# Nanobody substitutions against the bacterial serine/threonine phosphatase Stp

Target, Stp: MHLSQALTHRGTVREINEDAMLELPHIGIWVVADGMGGHAAGDVASQLVIDNIQQAVDGLSPELISVDILKLALQNSNTQLQQMSQTDFEGKVAGSTVVVLWLFQGDYHLLWVGDSRIYLLRQQKMTMITKDHSQVNDMVDEGLLAAEDAESHPLANVITRAVGVDSQLDIDYRTGKVVEGDTFLLCSDGLNKELSDTEIEATINSGNIIDSGLALLHASLVRNARDNVTCILVKNTQVTSGLSSKDISESNDDFDKTIPVFI

Starting nanobody, numbered sequentially: QVQLQESGGGLVQAGGSLRLSCAASGSISSIASMGWYRQAPGKQRELVAAINTGGDTLYANSVKGRFTISRDNAANTVYLQMNSLKPEDTAVYYCNVLIMDGSGSIDDYWGQGTQVTVSS

Structure prediction before any mutation:
Amino acid sequence: MHLSQALTHRGTVREINEDAMLELPHIGIWVVADGMGGHAAGDVASQLVIDNIQQAVDGLSPELISVDILKLALQNSNTQLQQMSQTDFEGKVAGSTVVVLWLFQGDYHLLWVGDSRIYLLRQQKMTMITKDHSQVNDMVDEGLLAAEDAESHPLANVITRAVGVDSQLDIDYRTGKVVEGDTFLLCSDGLNKELSDTEIEATINSGNIIDSGLALLHASLVRNARDNVTCILVKNTQVTSGLSSKDISESNDDFDKTIPVFI
Amino acid sequence: QVQLQESGGGLVQAGGSLRLSCAASGSISSIASMGWYRQAPGKQRELVAAINTGGDTLYANSVKGRFTISRDNAANTVYLQMNSLKPEDTAVYYCNVLIMDGSGSIDDYWGQGTQVTVSS
């Protein structure tokens, strides 16, 4: 079982919280969605994304969950939001970002749309393992902007993909191996607008995930958080496996020898 | 729905001590954090100290070693012992309580503020 801490706060400026989040530690799924749209349509959009993911996996054995099921839930959310734009929002767009973390059998699986982020902290080093769907990142990819200039650019907050915006939804996907002691951070951009990656890394390194989550929130409130602030910290915990088939070229068998005490 | 009762501010000479207290009452099913922020004239609000449900503490660098936060769980009361006070500590101090529901949603509650004035 994985240990996680999820926090969401309206921020000091916004009147409502249009972020939504999902914790399903028993099947290894976590989600952050950052809603957008006028007249509270953003909170409907982010919650719809969360609800569709939860419904898609509800009651399934973990072995029956797949990347395709998660992608289908996001595609259904996209279709539903476009229909609601016509029926409920008078043709105005309501959309949401999404980041999904799925941990299963020693692998992480990421799905994302928009500029919400997933970071990996491994051996005290934090790395962003998603890539924002943003105008500045498109400009960098096209050679029109230097990568070091992207974060300070006037258009840095302009996103190029969201659930519910286009009839075709391009969902990015990444997978990799999970190592003992890995910590994942899922967040909406309200966190990284106020805190640098260096500050976030230092905060997570200084405590357990519960204390780190509260510290990140307090730091955001100190800076008069302009947007909704949402984060989930996920700590990978070791479990004993009967699996013995490892490709070992080095001494890489920690999980087969010991069982840590869960807290 | 949550009520905060602050006490302990006032005027003190530099090098002196004060103790702030803040008692929370009402619909307080799950307190995640209690503590203080402060705001001096012409400055932005800053965190002074906080204590979470597990007893772990956070301090601003400017107050480490001089201020101590503690709490009485039975009374839902948090204390800030402020020693070796400096004129720079002059500010309005606001009690802050974070309440987390079962979904991880945080509501924040604030006291009306207590003036602390440190004279040279």

All structures and changes in binding here are predicted, not measured.

## Ser103Ala + Ile106Glu

Problem: Is Ser103Ala + Ile106Glu a gain or a loss for binding?

Solution: A large predicted loss, so the starting design remains the incumbent. In its CDR3, Ser103 grazes target Met21, while Ile106 nestles against target Leu7, His9 and Leu217 and forms a backbone hydrogen bond with Thr8. The mutant cannot be placed reliably. A charge among those leucines is a plausible cause, but neither substitution is tested alone.

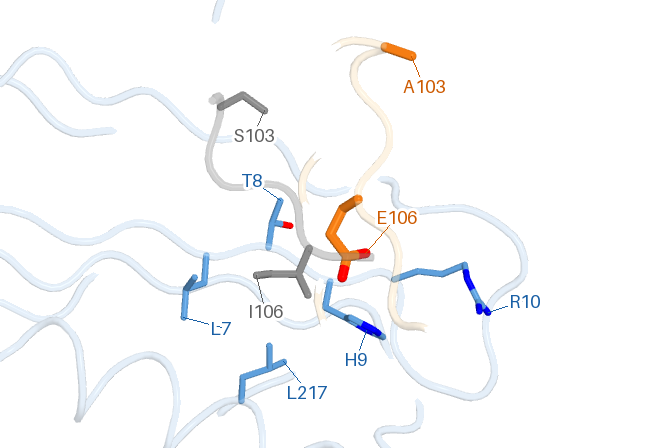
Ser103Ala + Ile106Glu overlaid on the earlier pose near target Leu7, His9 and Leu217, with old side chains gray, new ones orange and target residues blue. Throughout, dashed lines are the polar contacts of just the one model drawn; some don't hold up in repeat predictions, and the text doesn't count them.

## Leu58Arg

Problem: Is this binder improved by Leu58Arg?

Solution: It appears not; predicted binding worsens, and the incumbent stays. Leu58 in CDR2 rests on Ala215 in a target helix. Arginine puts a long, charged side chain at this nonpolar contact, but the mutant's pose is too uncertain to show the consequence.

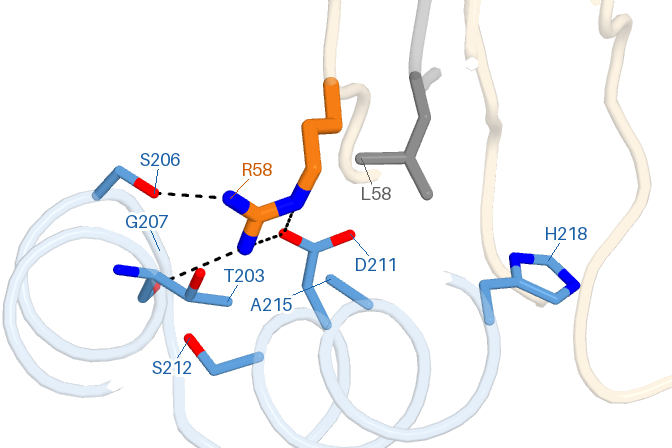
Leu58Arg with target Ser206, Asp211 and Ala215.

## Asp56Ser

Problem: Would the Asp56Ser mutant bind less well than the incumbent?

Solution: No, it is predicted to bind better and becomes the incumbent. Asp56 in CDR2 presses against target Asp211, bringing negative charges together. Serine hydrogen-bonds to that aspartate instead, probably turning repulsion into attraction.

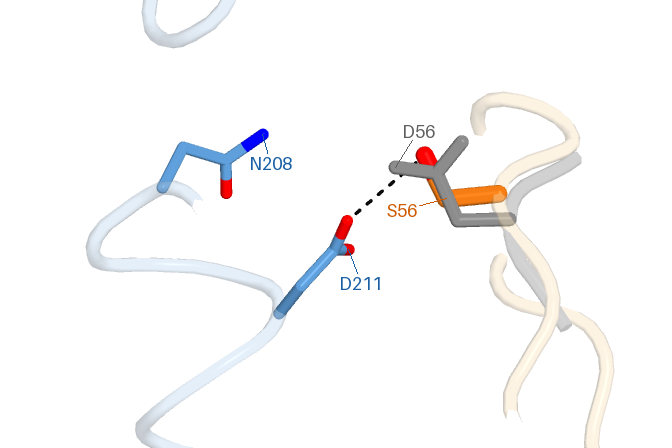
Asp56Ser with target Asn208 and Asp211.

## Leu58Phe + Asp108Glu

Problem: Claim: the Leu58Phe + Asp108Glu mutant and the incumbent bind about equally. True or false?

Solution: False; predicted binding is far worse, and both substitutions are dropped. In the incumbent, Leu58 touches target Ala215, and Asp108 in CDR3 lies against target His9 and hydrogen-bonds to it. Both replacements are larger and might fit poorly, but no dependable pose emerges and the blame cannot be divided.

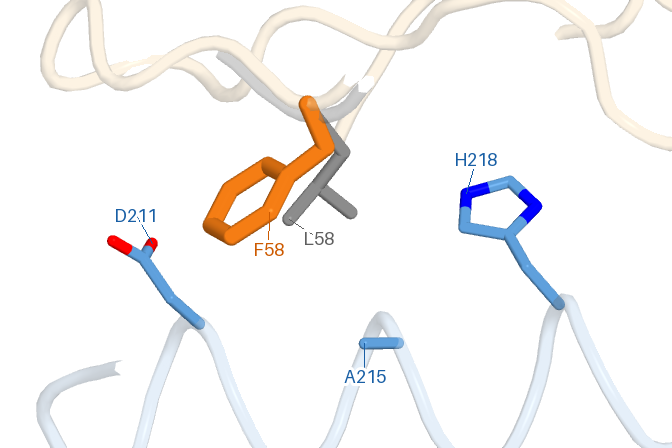
Leu58Phe, overlaid on the earlier pose, with target Asp211, Ala215 and His218.

## Ile106Val

Problem: Verdict on Ile106Val?

Solution: Beneficial, by prediction, and it is carried forward. Like isoleucine, valine contacts target Leu7, His9 and Leu217 and bonds to Thr8 backbone to backbone. Both side chains are nonpolar and β-branched, which suits pairing with a target strand. The unchanged contacts do not explain the gain.

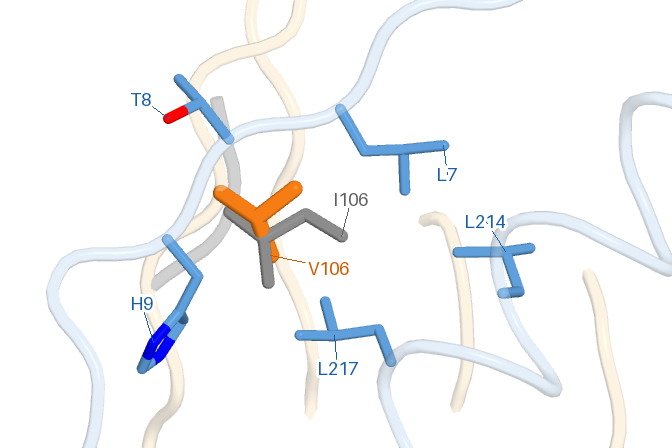
Ile106Val with target Leu7, Thr8, His9 and Leu217.

## Leu58Arg, with Ser56 and Val106 in place

Problem: Is Leu58Arg a gain or a loss in this background?

Solution: A large predicted loss, so the incumbent stands. Leu58 now contacts target Ile259 and Val261 as well as Ala215. Arginine keeps Ala215 and hydrogen-bonds to target Ser206, but gives up the other nonpolar partners. The pose shifts, and binder Ser33 and Ala50 lose their hold on target His218, which may outweigh the new bond.

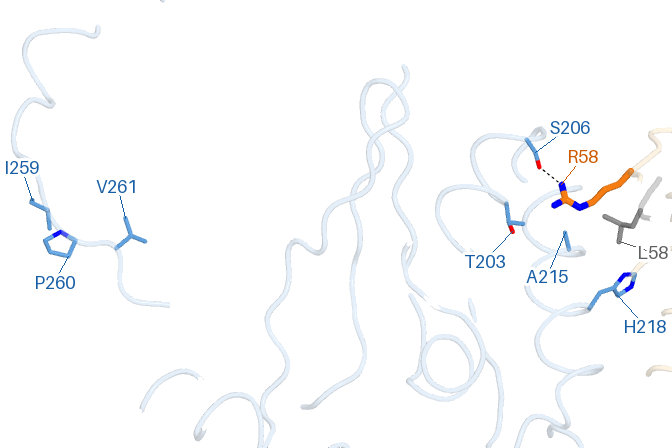
Leu58Arg with target Ser206, Ala215, His218, Ile259 and Val261.

## Asn52Arg

Problem: Is this binder improved by Asn52Arg?

Solution: It appears not; predicted binding falls sharply, and Asn52 stays. This CDR2 asparagine hydrogen-bonds to target Asp211 and leans on Leu214. Arginine could in principle pair with the aspartate, yet the mutant finds no reliable pose. It may be too long for the space.

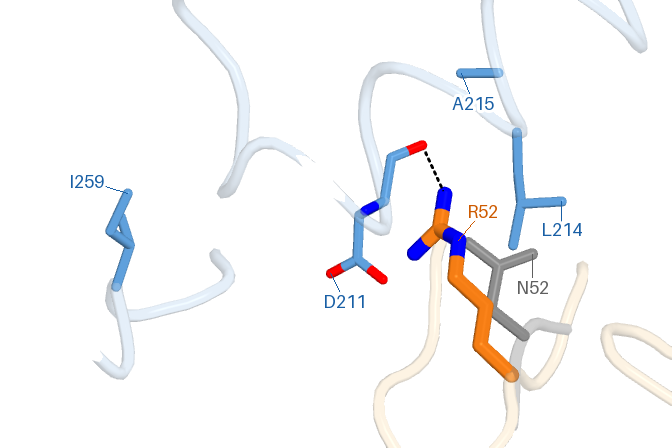
Asn52Arg with target Asp211, Leu214 and Ala215.

## Leu58Arg + Met100Arg

Problem: Would the Leu58Arg + Met100Arg mutant bind less well than the incumbent?

Solution: No, it is expected to bind better, and both substitutions enter the incumbent. Arg58 again trades target Ile259 and Val261 for a hydrogen bond to Ser206, keeping Ala215. In CDR3, Met100 only rests on target Leu7. Arg100 preserves that contact while hydrogen-bonding to target Gln5 and the backbone of Ala6.

Leu58Arg alone fares far worse in the same background, so the rescue comes from Met100Arg, probably through a firmer grip on the strand. Whether Arg58 helps once Arg100 is present is untested.

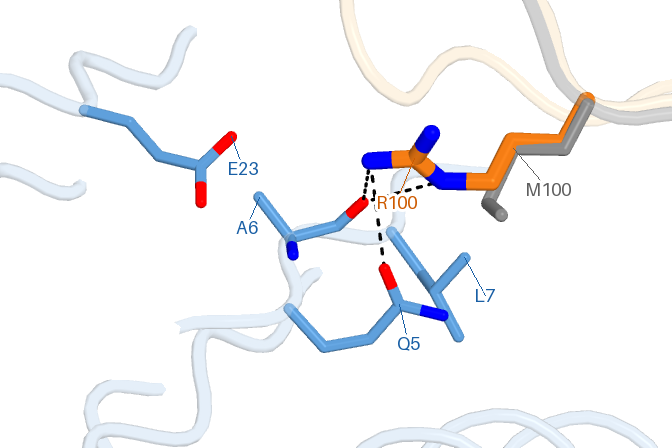
Met100Arg with target Gln5, Ala6, Leu7 and Glu23.

## Ser33Thr

Problem: Claim: the Ser33Thr mutant and the incumbent bind about equally. True or false?

Solution: False; the mutant is predicted to bind far worse and is discarded. Ser33 in CDR1 hydrogen-bonds to target His218, whereas threonine merely brushes target Leu214. Binder Leu47 and Ala50 also lose His218, and binder Asn52 loses Leu214. The added methyl group seems to unsettle a close fit against the helix.

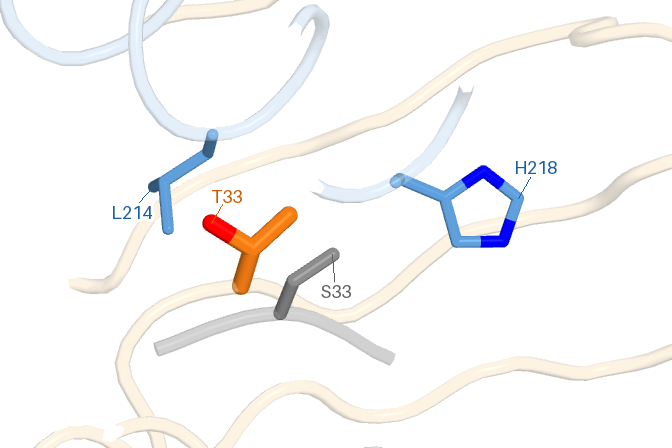
Ser33Thr with target Leu214 and His218.

## Asp108Asn

Problem: Verdict on Asp108Asn?

Solution: Strongly detrimental in the prediction, so Asp108 is kept. It hydrogen-bonds to target His9 and lies against both His9 and Leu221. Asparagine has nearly the same shape, yet leaves the pose uncertain. This suggests that the carboxylate's charge or its ability to accept hydrogen bonds matters.

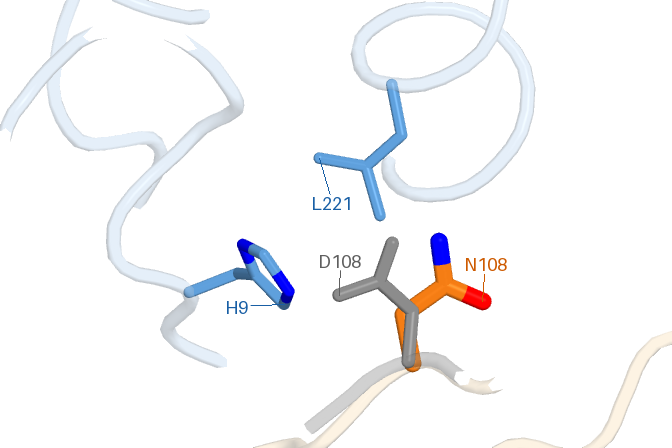
Asp108Asn with target His9 and Leu221.

## Leu98His

Problem: Does Leu98His bring a gain or a loss for binding?

Solution: A large computed loss, leaving the incumbent unchanged. Leu98 in CDR3 sits against target His218. Histidine replaces its aliphatic side chain with a flat, polar ring that may fit less well, though there is no trustworthy pose to confirm this.

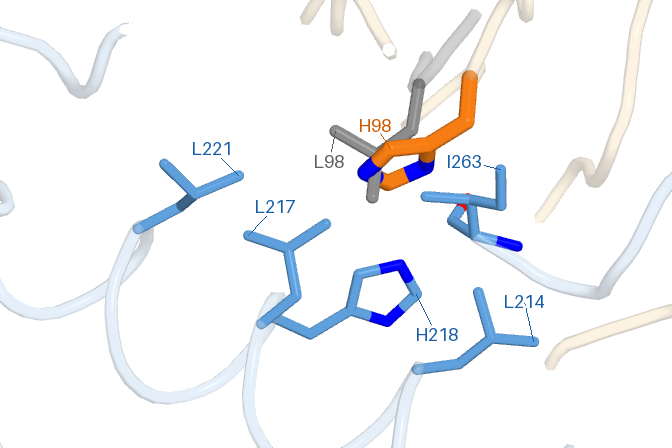
Leu98His with target Leu214, Leu217, His218 and Leu221.

## Leu98Phe

Problem: Is this binder improved by Leu98Phe?

Solution: It appears not; modelled binding is much weaker, and Leu98 stays. Phenylalanine keeps leucine's contact with target His218 and also reaches Leu221. However, binder Ser33 loses its bond to His218, binder Asn52 leaves target Leu214, and binder Asp108 no longer rests on target His9. Since polar and nonpolar rings both fare badly here, shape is the likelier problem.

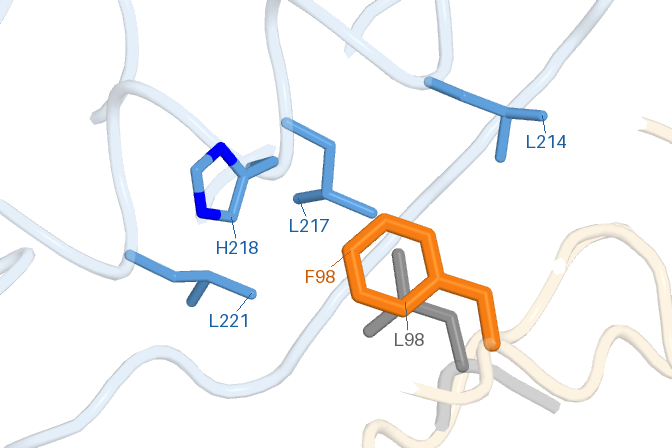
Leu98Phe with target Leu214, Leu217, His218 and Leu221.

## Arg100Asp

Problem: Would the Arg100Asp mutant bind less well than the incumbent?

Solution: Yes, far less well by prediction, so Arg100 remains. Its hydrogen bonds to target Gln5 and Ala6 and its contact with Leu7 all vanish, and aspartate makes no lasting contact in return. The short, acidic side chain probably lacks both the reach and the hydrogen-bond donors that this strand favors.

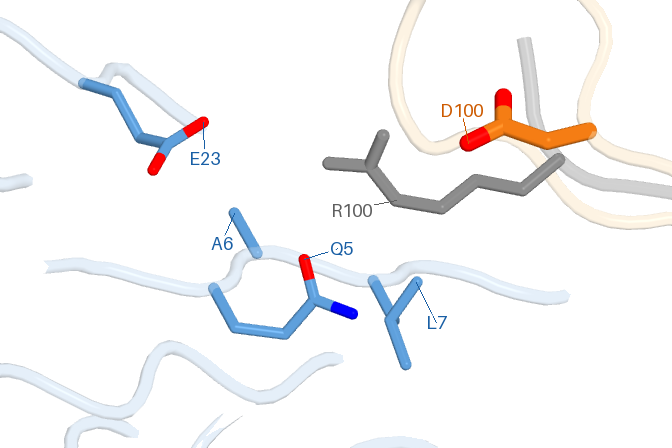
Arg100Asp with target Gln5, Ala6, Leu7 and Glu23.

## Ala32Leu + Gly104Ile

Problem: Claim: the Ala32Leu + Gly104Ile mutant and the incumbent bind about equally. True or false?

Solution: False; expected binding is far worse, and neither substitution is kept. Ala32 in CDR1 touches target Leu214, and Gly104 in CDR3 forms a backbone hydrogen bond with target Thr8. Added bulk could crowd either site, and isoleucine restricts the backbone more than glycine does. With no reliable pose or single mutants, the cause remains open.

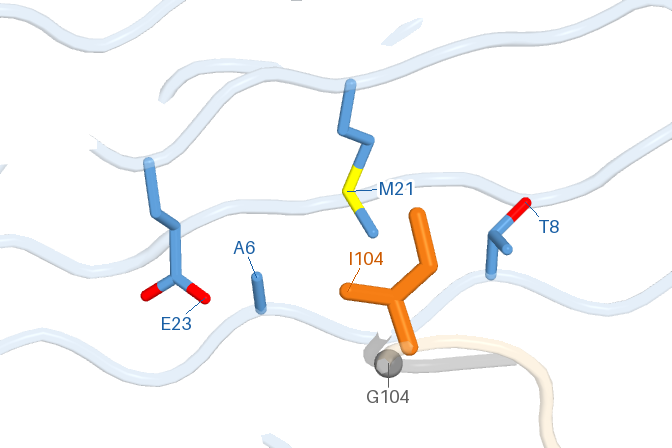
Gly104Ile with target Ala6, Thr8, Met21 and Glu23.

## What this target wants from a binder

The best design carries Asp56Ser + Leu58Arg + Met100Arg + Ile106Val. It has a confidently modelled interface and is predicted to bind far better than the start.

Final nanobody: QVQLQESGGGLVQAGGSLRLSCAASGSISSIASMGWYRQAPGKQRELVAAINTGGSTRYANSVKGRFTISRDNAANTVYLQMNSLKPEDTAVYYCNVLIRDGSGSVDDYWGQGTQVTVSS

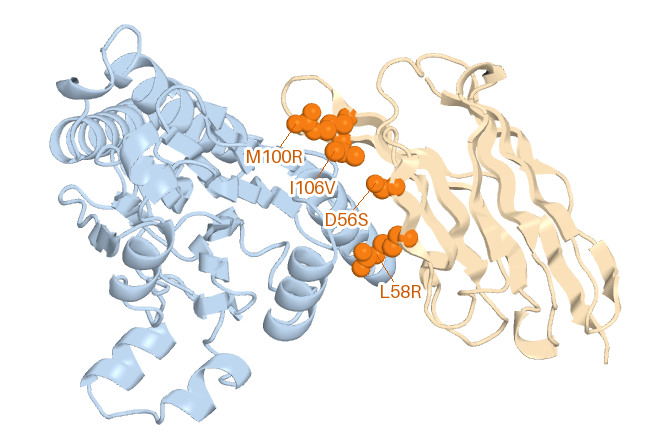
The final complex, with the target pale blue, the binder pale orange and side chains that differ from the start as orange spheres.

Along the target strand from Gln5 to His9, the predictions favor backbone pairing with Thr8 through binder Gly104 and Val106. They prefer a compact nonpolar side chain at binder position 106, a long hydrogen-bond donor such as arginine at 100, and aspartate at 108 facing target His9.

On the helical side, target His218 is the hub. Binder Ser33 and framework Tyr37 hydrogen-bond to it, while Leu47, Ala50 and Leu98 fit around it. Nearby, binder Ala32 touches target Leu214, and framework Arg45 bonds to target Asn224 and the backbone of Leu221. Facing target Asp211, the predictions favor small, neutral hydrogen-bonding partners, binder Asn52 and Ser56. Binder Arg58 reaches target Ser206 but is part of a gain only alongside Arg100.

The predictions disfavor an acid at binder position 56 or 100, extra bulk at 33 or 52, rings at 98, and neutralizing Asp108. Added contacts seem to be worth little when they disturb the fit around target His218.